How does a protein grip a mostly helical surface where greasy side chains lie among charged and polar ones? It has to cover the hydrocarbon without stranding a charge or a hydrogen-bonding group away from water. That is the task set by sigma-70 region 2 from Cyanophyceae, and our binder is a nanobody, numbered sequentially along its chain.

The target: MNTPVKQNVKLETLKLFQEYEKNPKTRLRNKILELNFGLVRREAHHWVHQCPESYEDLVQVGSLGLIRAIERFSIGKGHAFSSFAIPYIRGEIQHYLREKNIQFVFPDAG

The starting nanobody: DVQLQASGGGSVQAGGSLRLSCVASQNISDFYLVGWYRQVPGSQRERVALIIIKFMFYAGSVEGRFTISRDNAKNSIYLQMNNLKPEDSAVYYCRAFTDGSYWGQGTQVTVSS

Here is the predicted structure of the unmutated complex.
């Protein structure tokens, strides 16, 4: 879609986190999730080629990870939200795959 | 705790349509994930359609034929099922998720050829 929209997402996300830290309403959490949903899509797309699970199931699981990241993120800790969130998204997907007893193909170094 | 009540199942000839409804016992506007799943005897429960926030996702086998929607004012989740096939016969379950997963009781859909 539009590349310039990416900078607006970062600025709006920061504004929402400033509000969220003061008053952590679910509506604000969901708005942050909406604006950053691309992170979930990217992780799900990466994993769908490495397992038998559907893209949509991976998206569902990754969304829980993004929610967890939103609930734990702090503005003043020196991390960009995207860098903070990716391990949460990836971790939920990996946990799901382990619970399904799905064998992974992991490159050992690379 | 949230209770979900699914309805709208029944018998229909192939090519027909059905609309499933799921009513929540309380406000579901906070529920970031709602969806429909189905289970055929002898198989695992599979995802049919989801809404995550405003994004909609469908199983490949139903894409273009089924439409999921929600009405937060009515605390309801819907599945419009068009051009039904015998392979769509299953018990359909609705789900809502926020801090935990809540499931409705199933509603049977039977599509005859």
């Amino acid at each position: 879609m539009n590349t310039p929209v990416k900078q607006n997402v970062k600025l709006e996300t920061l504004k929402l986190f400033q509000e969220y830290e003061k008053n952590p309403k679910t509506r604000l959490r969901n708005k942050i999730l909406e604006l950053n949903f691309g992170l979930v899509r990217r992780e799900a797309h990466h994993w769908v080629h490495q397992c038998p699970e559907s893209y949509e199931d991976l998206v569902q699981v990754g969304s829980l990870g993004l929610i967890r990241a939103i609930e734990r993120f702090s503005i003043g800790k020196g991390h960009a939200f995207s860098s903070f969130a990716i391990p949460y998204i990836r971790g939920e997907i990996q946990h799901y795959l382990r619970e399904k007893n799905i064998q992974f193909v992991f490159p050992d170094a690379g | 705790d949230v209770q979900l009540q699914a309805s709208g199942g029944g018998s229909v000839q192939a090519g027909g349509s059905l609309r499933l409804s799921c009513v929540a016992s309380q406000n579901i506007s906070d529920f970031y994930l709602v969806g429909w799943y189905r289970q055929v005897p002898g198989s695992q429960r599979e995802r049919v359609a989801l809404i995550i926030i405003k994004f909609m996702f469908y199983a490949g086998s139903v894409e273009g034929r089924f439409t999921i929607s929600r009405d937060n004012a009515k605390n309801s989740i819907y599945l419009q099922m068009n051009n039904l096939k015998p392979e769509d016969s299953a018990v359909y379950y609705c789900r809502a998720f926020t801090d935990g997963s809540y499931w409705g009781q199933g509603t049977q859909v039977t599509v005859s050829s």

Every structure and every shift in binding here comes from computation, not measurement. Each candidate is built on the best design so far, the incumbent, and compared with it.

Problem. Is p.Ile53Leu + p.Phe55Thr predicted to compromise recognition of the target?

Solution. Yes, severely. In the starting CDR2, Ile53 rests on the target's Asn30, Leu33 and Glu34, and Phe55 on its Glu34 and Phe37. The candidate cannot be placed reliably, so we have no new contacts to read, and either substitution could be responsible.

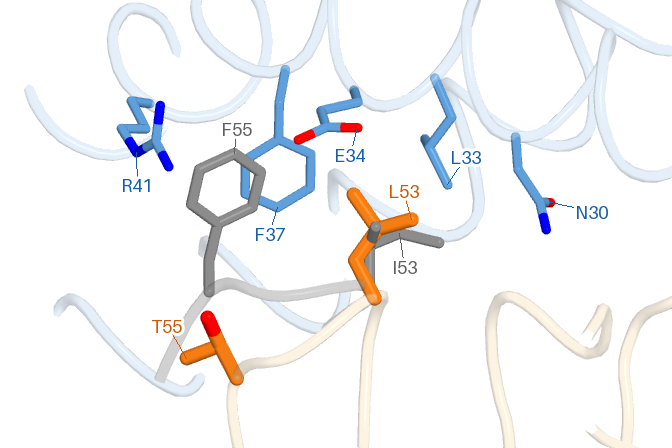
p.Ile53Leu + p.Phe55Thr near target Leu33, Glu34 and Phe37, with old side chains gray, new ones orange and target residues blue. The close-ups each come from a single predicted structure, whose polar contacts are dashed; the discussion ignores those that don't recur across predictions.

Problem. Can you tell me whether the p.Ile53Val variant is expected to bind less or more avidly than the incumbent?

Solution. More avidly, and it becomes the incumbent. Valine keeps isoleucine's beta branch but has one carbon fewer. It stays on target Leu33 and Glu34 while releasing Asn30, so the smaller group may simply fit more comfortably.

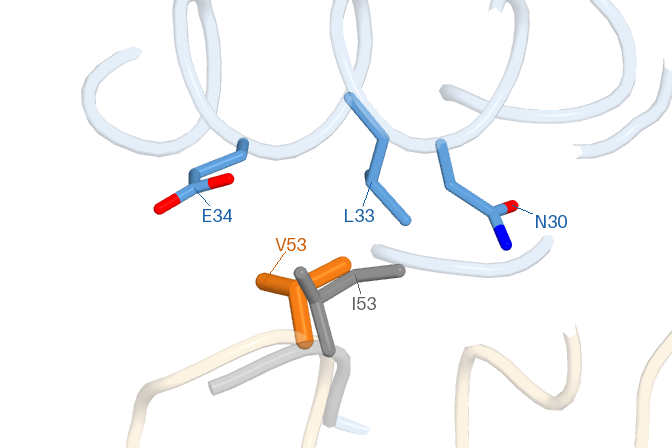
p.Ile53Val beside target Asn30, Leu33 and Glu34.

Problem. Would p.Tyr58Phe be a step backward in predicted binding?

Solution. No, more like standing still, and the incumbent stays. Either ring at this CDR2 position only grazes target Glu56, so the hydroxyl seems dispensable. Binder Val53 picks up target Asn30 without evident benefit.

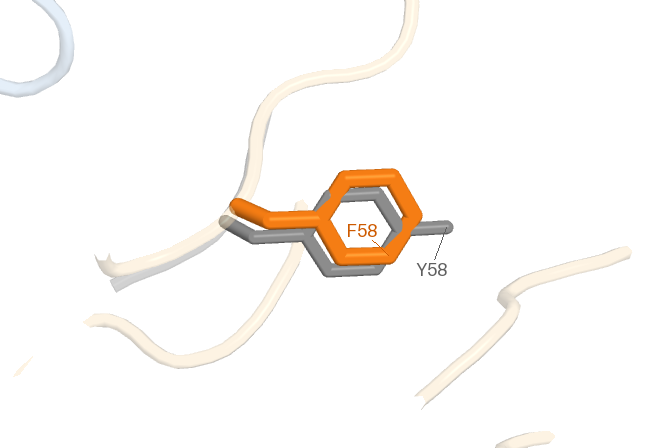
p.Tyr58Phe, with no target residue near enough to draw.

Problem. Does p.Asp30Leu impair modelled recognition?

Solution. Yes, badly. In CDR1, Asp30 lies against target Thr26 and Arg27 and makes a backbone hydrogen bond with target Asn30. Leucine keeps only Thr26, and farther off the binder's Arg47 loses its hydrogen bond to target Ser54. A hydrocarbon probably sits poorly among these polar neighbours.

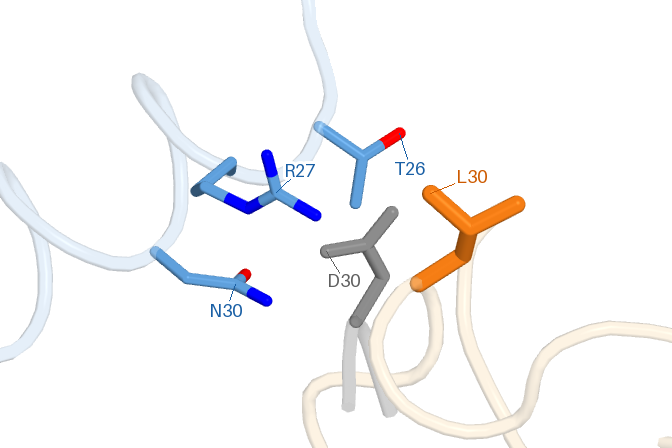
p.Asp30Leu with target Thr26, Arg27 and Asn30.

Problem. Should we expect the p.Asp99Tyr variant to bind less or more avidly?

Solution. Much less avidly. Asp99 in CDR3 forms a salt bridge with target Arg29, but also sits near the like charge of target Glu71. Tyrosine removes that repulsion, packing against Glu71 and hydrogen-bonding to it, and forfeits the bridge. In this setting the trade appears costly.

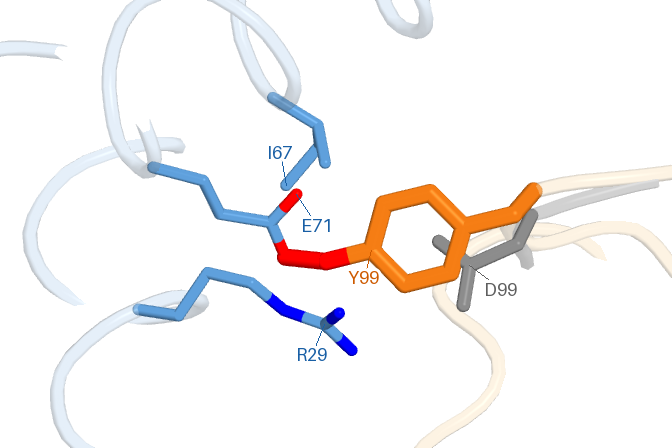
p.Asp99Tyr near target Arg29, Ile67 and Glu71, with the old binder laid onto the new pose.

Problem. Would p.Leu50Phe + p.Phe57Leu set predicted binding back?

Solution. Yes, a long way. In CDR2, the new Phe50 adds target Glu56 to leucine's contact with Gln60, while Leu57 keeps target Glu56 and Val59 but no longer reaches Phe37. Binder Arg47 shifts from target Ser54 and Glu56 toward Gln60, and binder Thr98 loses a hydrogen bond to target Arg29. The lost ring-to-ring contact may matter, but neither substitution is tested alone.

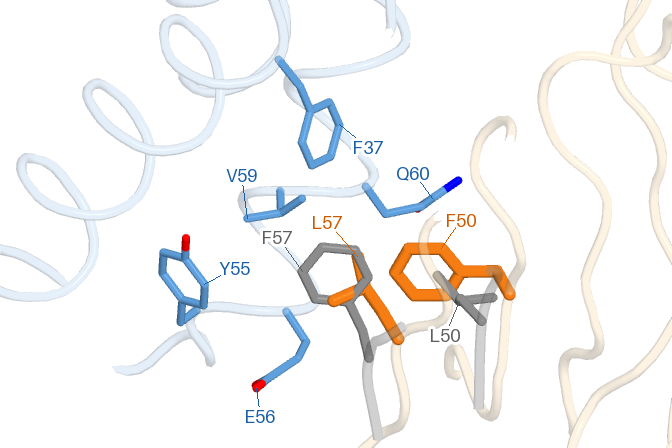
p.Leu50Phe + p.Phe57Leu among target Phe37, Glu56, Val59 and Gln60.

Problem. Is recognition computed to suffer with p.Tyr32Phe + p.Phe55Asn?

Solution. Yes, greatly. Phe32 in CDR1 keeps tyrosine's contacts with target Leu33 and Ile67 and adds Leu64. Asn55 retains only target Phe37, where the ring also covered Glu34 and Arg41, and the binder's Arg47 lets go of target Ser54. The shrunken contact at binder position 55 is the likelier culprit, though the pair cannot prove it.

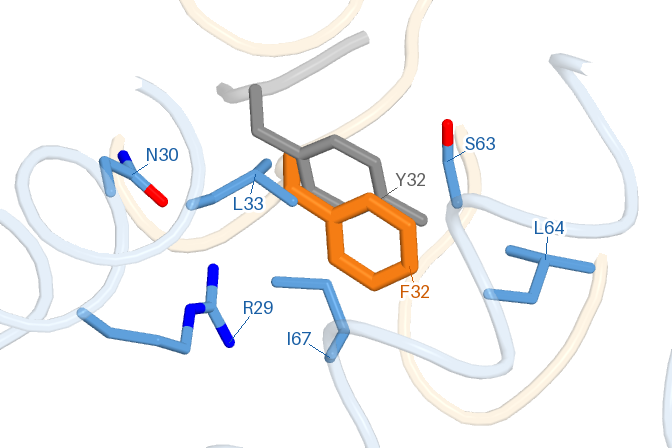
p.Tyr32Phe facing target Leu33, Leu64 and Ile67.

Problem. May I ask whether the p.Leu33Met + p.Lys54Ser + p.Asp99Tyr variant is predicted to bind less or more avidly?

Solution. More avidly, and all three substitutions pass into the new incumbent. Binder Met33 lies on target Gln60, as leucine did. Binder Ser54 replaces lysine's salt bridge to target Glu34 with a hydrogen bond. Tyr99 again gives up target Arg29, but now packs on Thr26 as well as Glu71.

Nearby, binder Asp30 gains a hydrogen bond to target Thr26 and moves its backbone bond from Asn30 to Arg29, while binder Thr98 loses its bond to that arginine. Since Tyr99 fared so poorly alone, its value seems to depend on its company, and we cannot divide the credit.

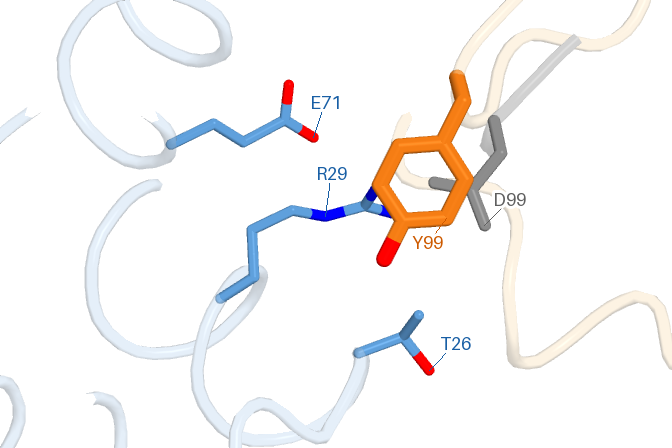
p.Asp99Tyr with target Thr26, Arg29 and Glu71.

Problem. Is p.Tyr32His + p.Leu50Tyr + p.Tyr99Lys a step backward for modelled binding?

Solution. Yes, a large one. His32 keeps target Ile67 but loses Leu33, and Lys99 finds no lasting partner, although we might expect it to pair with target Glu71. Binder Asp30 also loses its hydrogen bond to target Thr26. Tyr50 stays on target Gln60 and bonds to the backbone of Glu56, but that apparently cannot repay the lost packing.

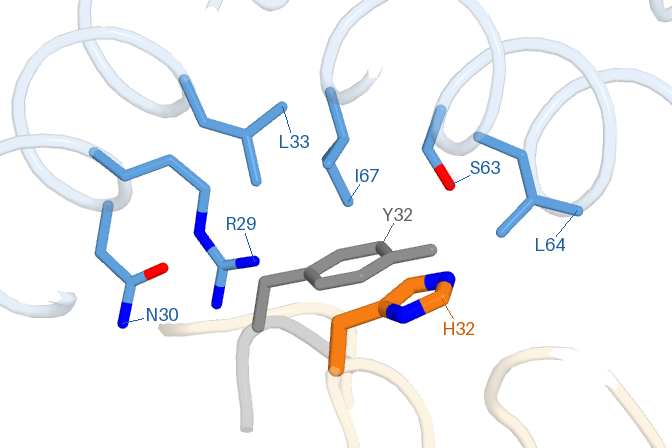
p.Tyr32His near target Leu33, Leu64 and Ile67.

Problem. Does p.Phe57Trp compromise predicted recognition?

Solution. Yes, severely. The binder's Phe57 nestles among target Phe37, Glu56 and Val59, whereas with tryptophan no trustworthy arrangement of the complex emerges. The double ring may be too large, though we have no contacts to confirm it.

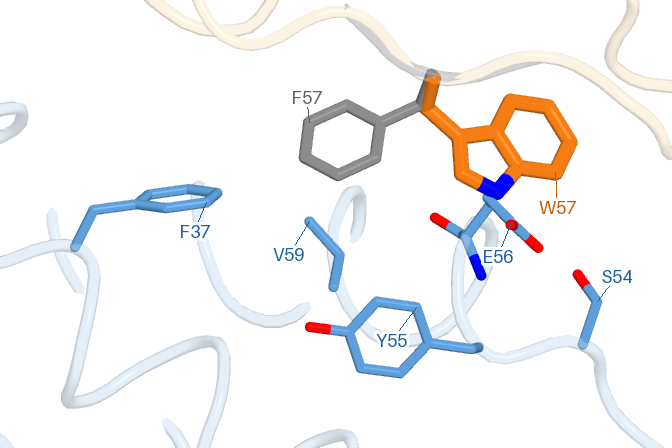
p.Phe57Trp near target Phe37, Glu56 and Val59, with the variant laid onto the earlier design's pose.

Problem. Which is expected to bind more avidly, the p.Ser54Gly variant or the incumbent?

Solution. The incumbent. The binder's serine hydrogen-bonds to target Glu34, which glycine hardly reaches. That carboxylate seems to want a donor, and glycine may also loosen the loop.

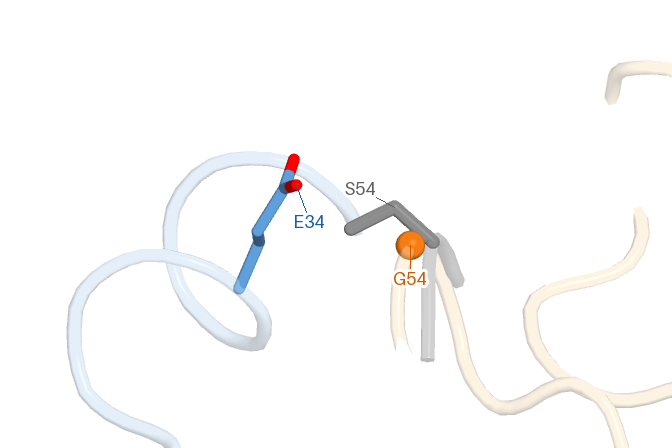
p.Ser54Gly beside target Glu34.

Problem. Would p.Asp30Ile be a step backward?

Solution. Yes, predicted binding worsens. Isoleucine preserves the backbone bond with target Arg29 but loses both the hydrogen bond and the packing with Thr26, and binder Tyr99 leaves that threonine too. As with leucine, a hydrocarbon appears a poor replacement for this aspartate.

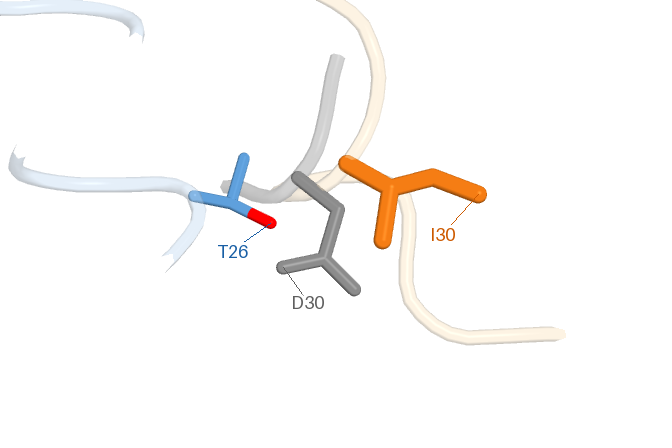
p.Asp30Ile beside target Thr26.

Problem. Is p.Tyr32Phe expected to compromise recognition?

Solution. No, predicted recognition improves, and we have a new incumbent. Without its hydroxyl, the ring touches target Leu64 as well as Leu33 and Ile67, and binder Met33 also reaches Leu64. A purely nonpolar ring plausibly suits this greasy patch, even though binder Arg47 loses a salt bridge to target Glu56. This strengthens our suspicion of Asn55 in the earlier pair, although the background has since changed.

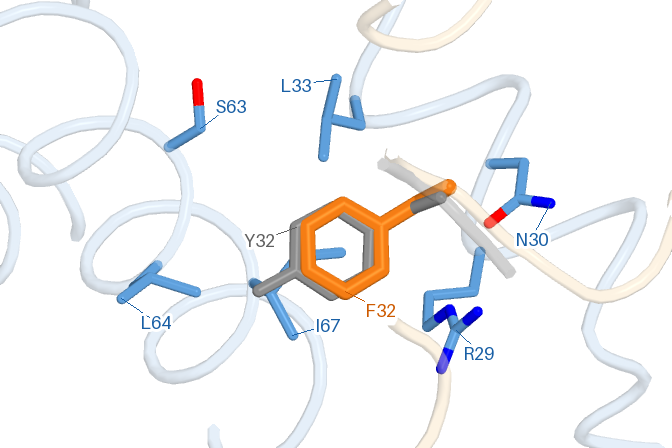
p.Tyr32Phe against target Leu33, Leu64 and Ile67.

Problem. Can you say whether the p.Val53His variant is modelled to bind less or more avidly?

Solution. Far less avidly. Valine sits on target Asn30, Leu33 and Glu34, but histidine turns up on Leu64 and Ile67, hydrogen-bonded to Glu71, with the whole nanobody docked differently. We may infer that the original niche cannot take a larger, polar ring.

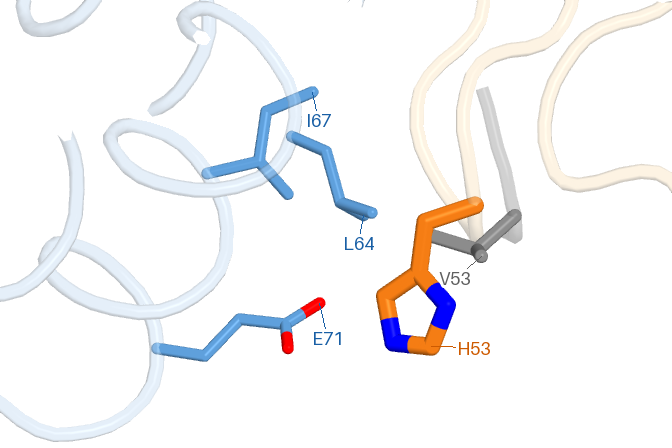
p.Val53His with target Leu64, Ile67 and Glu71, the old binder laid onto the new pose.

Problem. Would p.Phe31Tyr + p.Phe55Ile + p.Tyr58Pro move predicted binding backward?

Solution. Yes, a long way. Binder positions 31 and 58 only brush target Asn30 and Glu56, respectively, before and after. Ile55 keeps target Phe37 but loses Glu34. Elsewhere, binder Ser29 loses a backbone bond with target Asn30, and binder Ile52 leaves target Val59. Removing the Phe55 ring again accompanies a heavy loss, but proline could also distort CDR2.

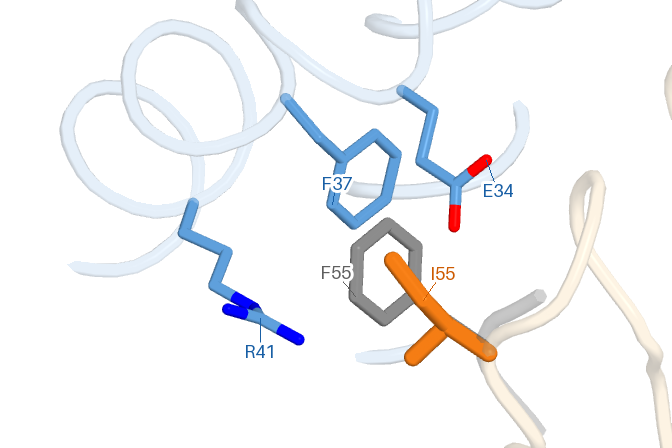
p.Phe55Ile near target Glu34, Phe37 and Arg41.

Problem. Does p.Val53Leu weaken computed recognition?

Solution. Yes, sharply. Leucine touches the same target residues as valine, Asn30, Leu33 and Glu34, yet in CDR1 Ser29 loses its backbone bond with target Asn30, and Asp30 its bonds with target Thr26 and Arg29. The longer, differently branched side chain may wedge that loop away from the helix.

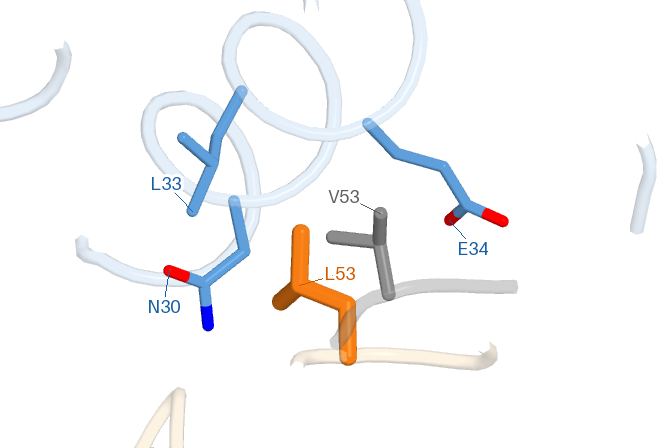
p.Val53Leu with target Asn30, Leu33 and Glu34.

Problem. May I ask whether the p.Ser29Glu + p.Thr98Leu variant is predicted to bind less or more avidly?

Solution. More avidly, so it takes over as incumbent. Glu29 keeps serine's backbone bond with target Asn30, and binder Asp30 and Phe31 now make such bonds too. In CDR3, Leu98 forms a backbone hydrogen bond with target Arg29, which threonine scarcely touched. The gains run through the backbone, suggesting better-seated loops, but neither substitution can claim them alone.

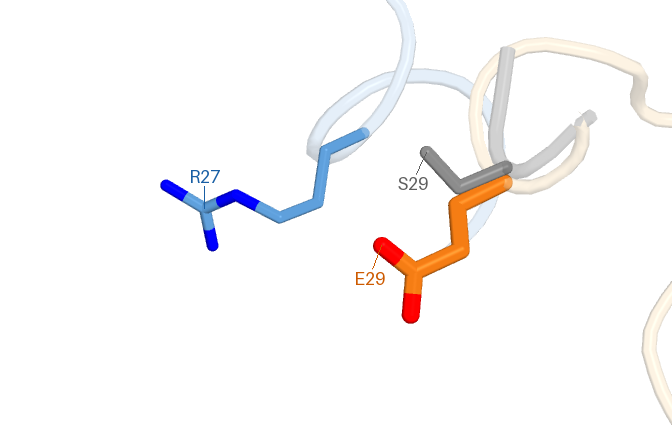
p.Ser29Glu beside target Arg27.

That candidate is the best overall. It carries p.Ser29Glu + p.Tyr32Phe + p.Leu33Met + p.Ile53Val + p.Lys54Ser + p.Thr98Leu + p.Asp99Tyr, its interface is modelled with confidence, and it is predicted to bind far better than the starting nanobody.

Its sequence: DVQLQASGGGSVQAGGSLRLSCVASQNIEDFFMVGWYRQVPGSQRERVALIIVSFMFYAGSVEGRFTISRDNAKNSIYLQMNNLKPEDSAVYYCRAFLYGSYWGQGTQVTVSS

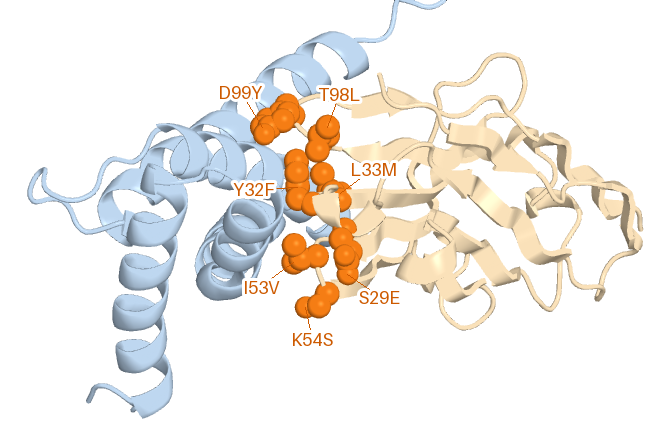
The whole final complex, with the target pale blue, the binder pale orange and side chains that differ from the start as orange spheres.

What, then, does this target want? The predictions favor nonpolar cover for its Leu33, Leu64 and Ile67, supplied by binder Phe32 with help from Met33 and Phe97 at Leu64. They favor a small, beta-branched residue at binder position 53, and designs that keep Ile52, Phe55 and Phe57 around target Phe37.

For the polar parts, they favor Asp30 against target Thr26, a donor such as binder Ser54 for target Glu34, and backbone bonds from CDR1 and CDR3 to target Arg29 and Asn30. In the framework, Tyr37 holds target Gln60, and Arg47 holds target Ser54 and Asp57. Binder Tyr99 is favored only alongside other substitutions.

They disfavor leucine or histidine at binder position 53, tryptophan at 57, glycine at 54 and aliphatic side chains at 30. Replacing Phe55 also looks unwise, though it is only ever tested together with other changes.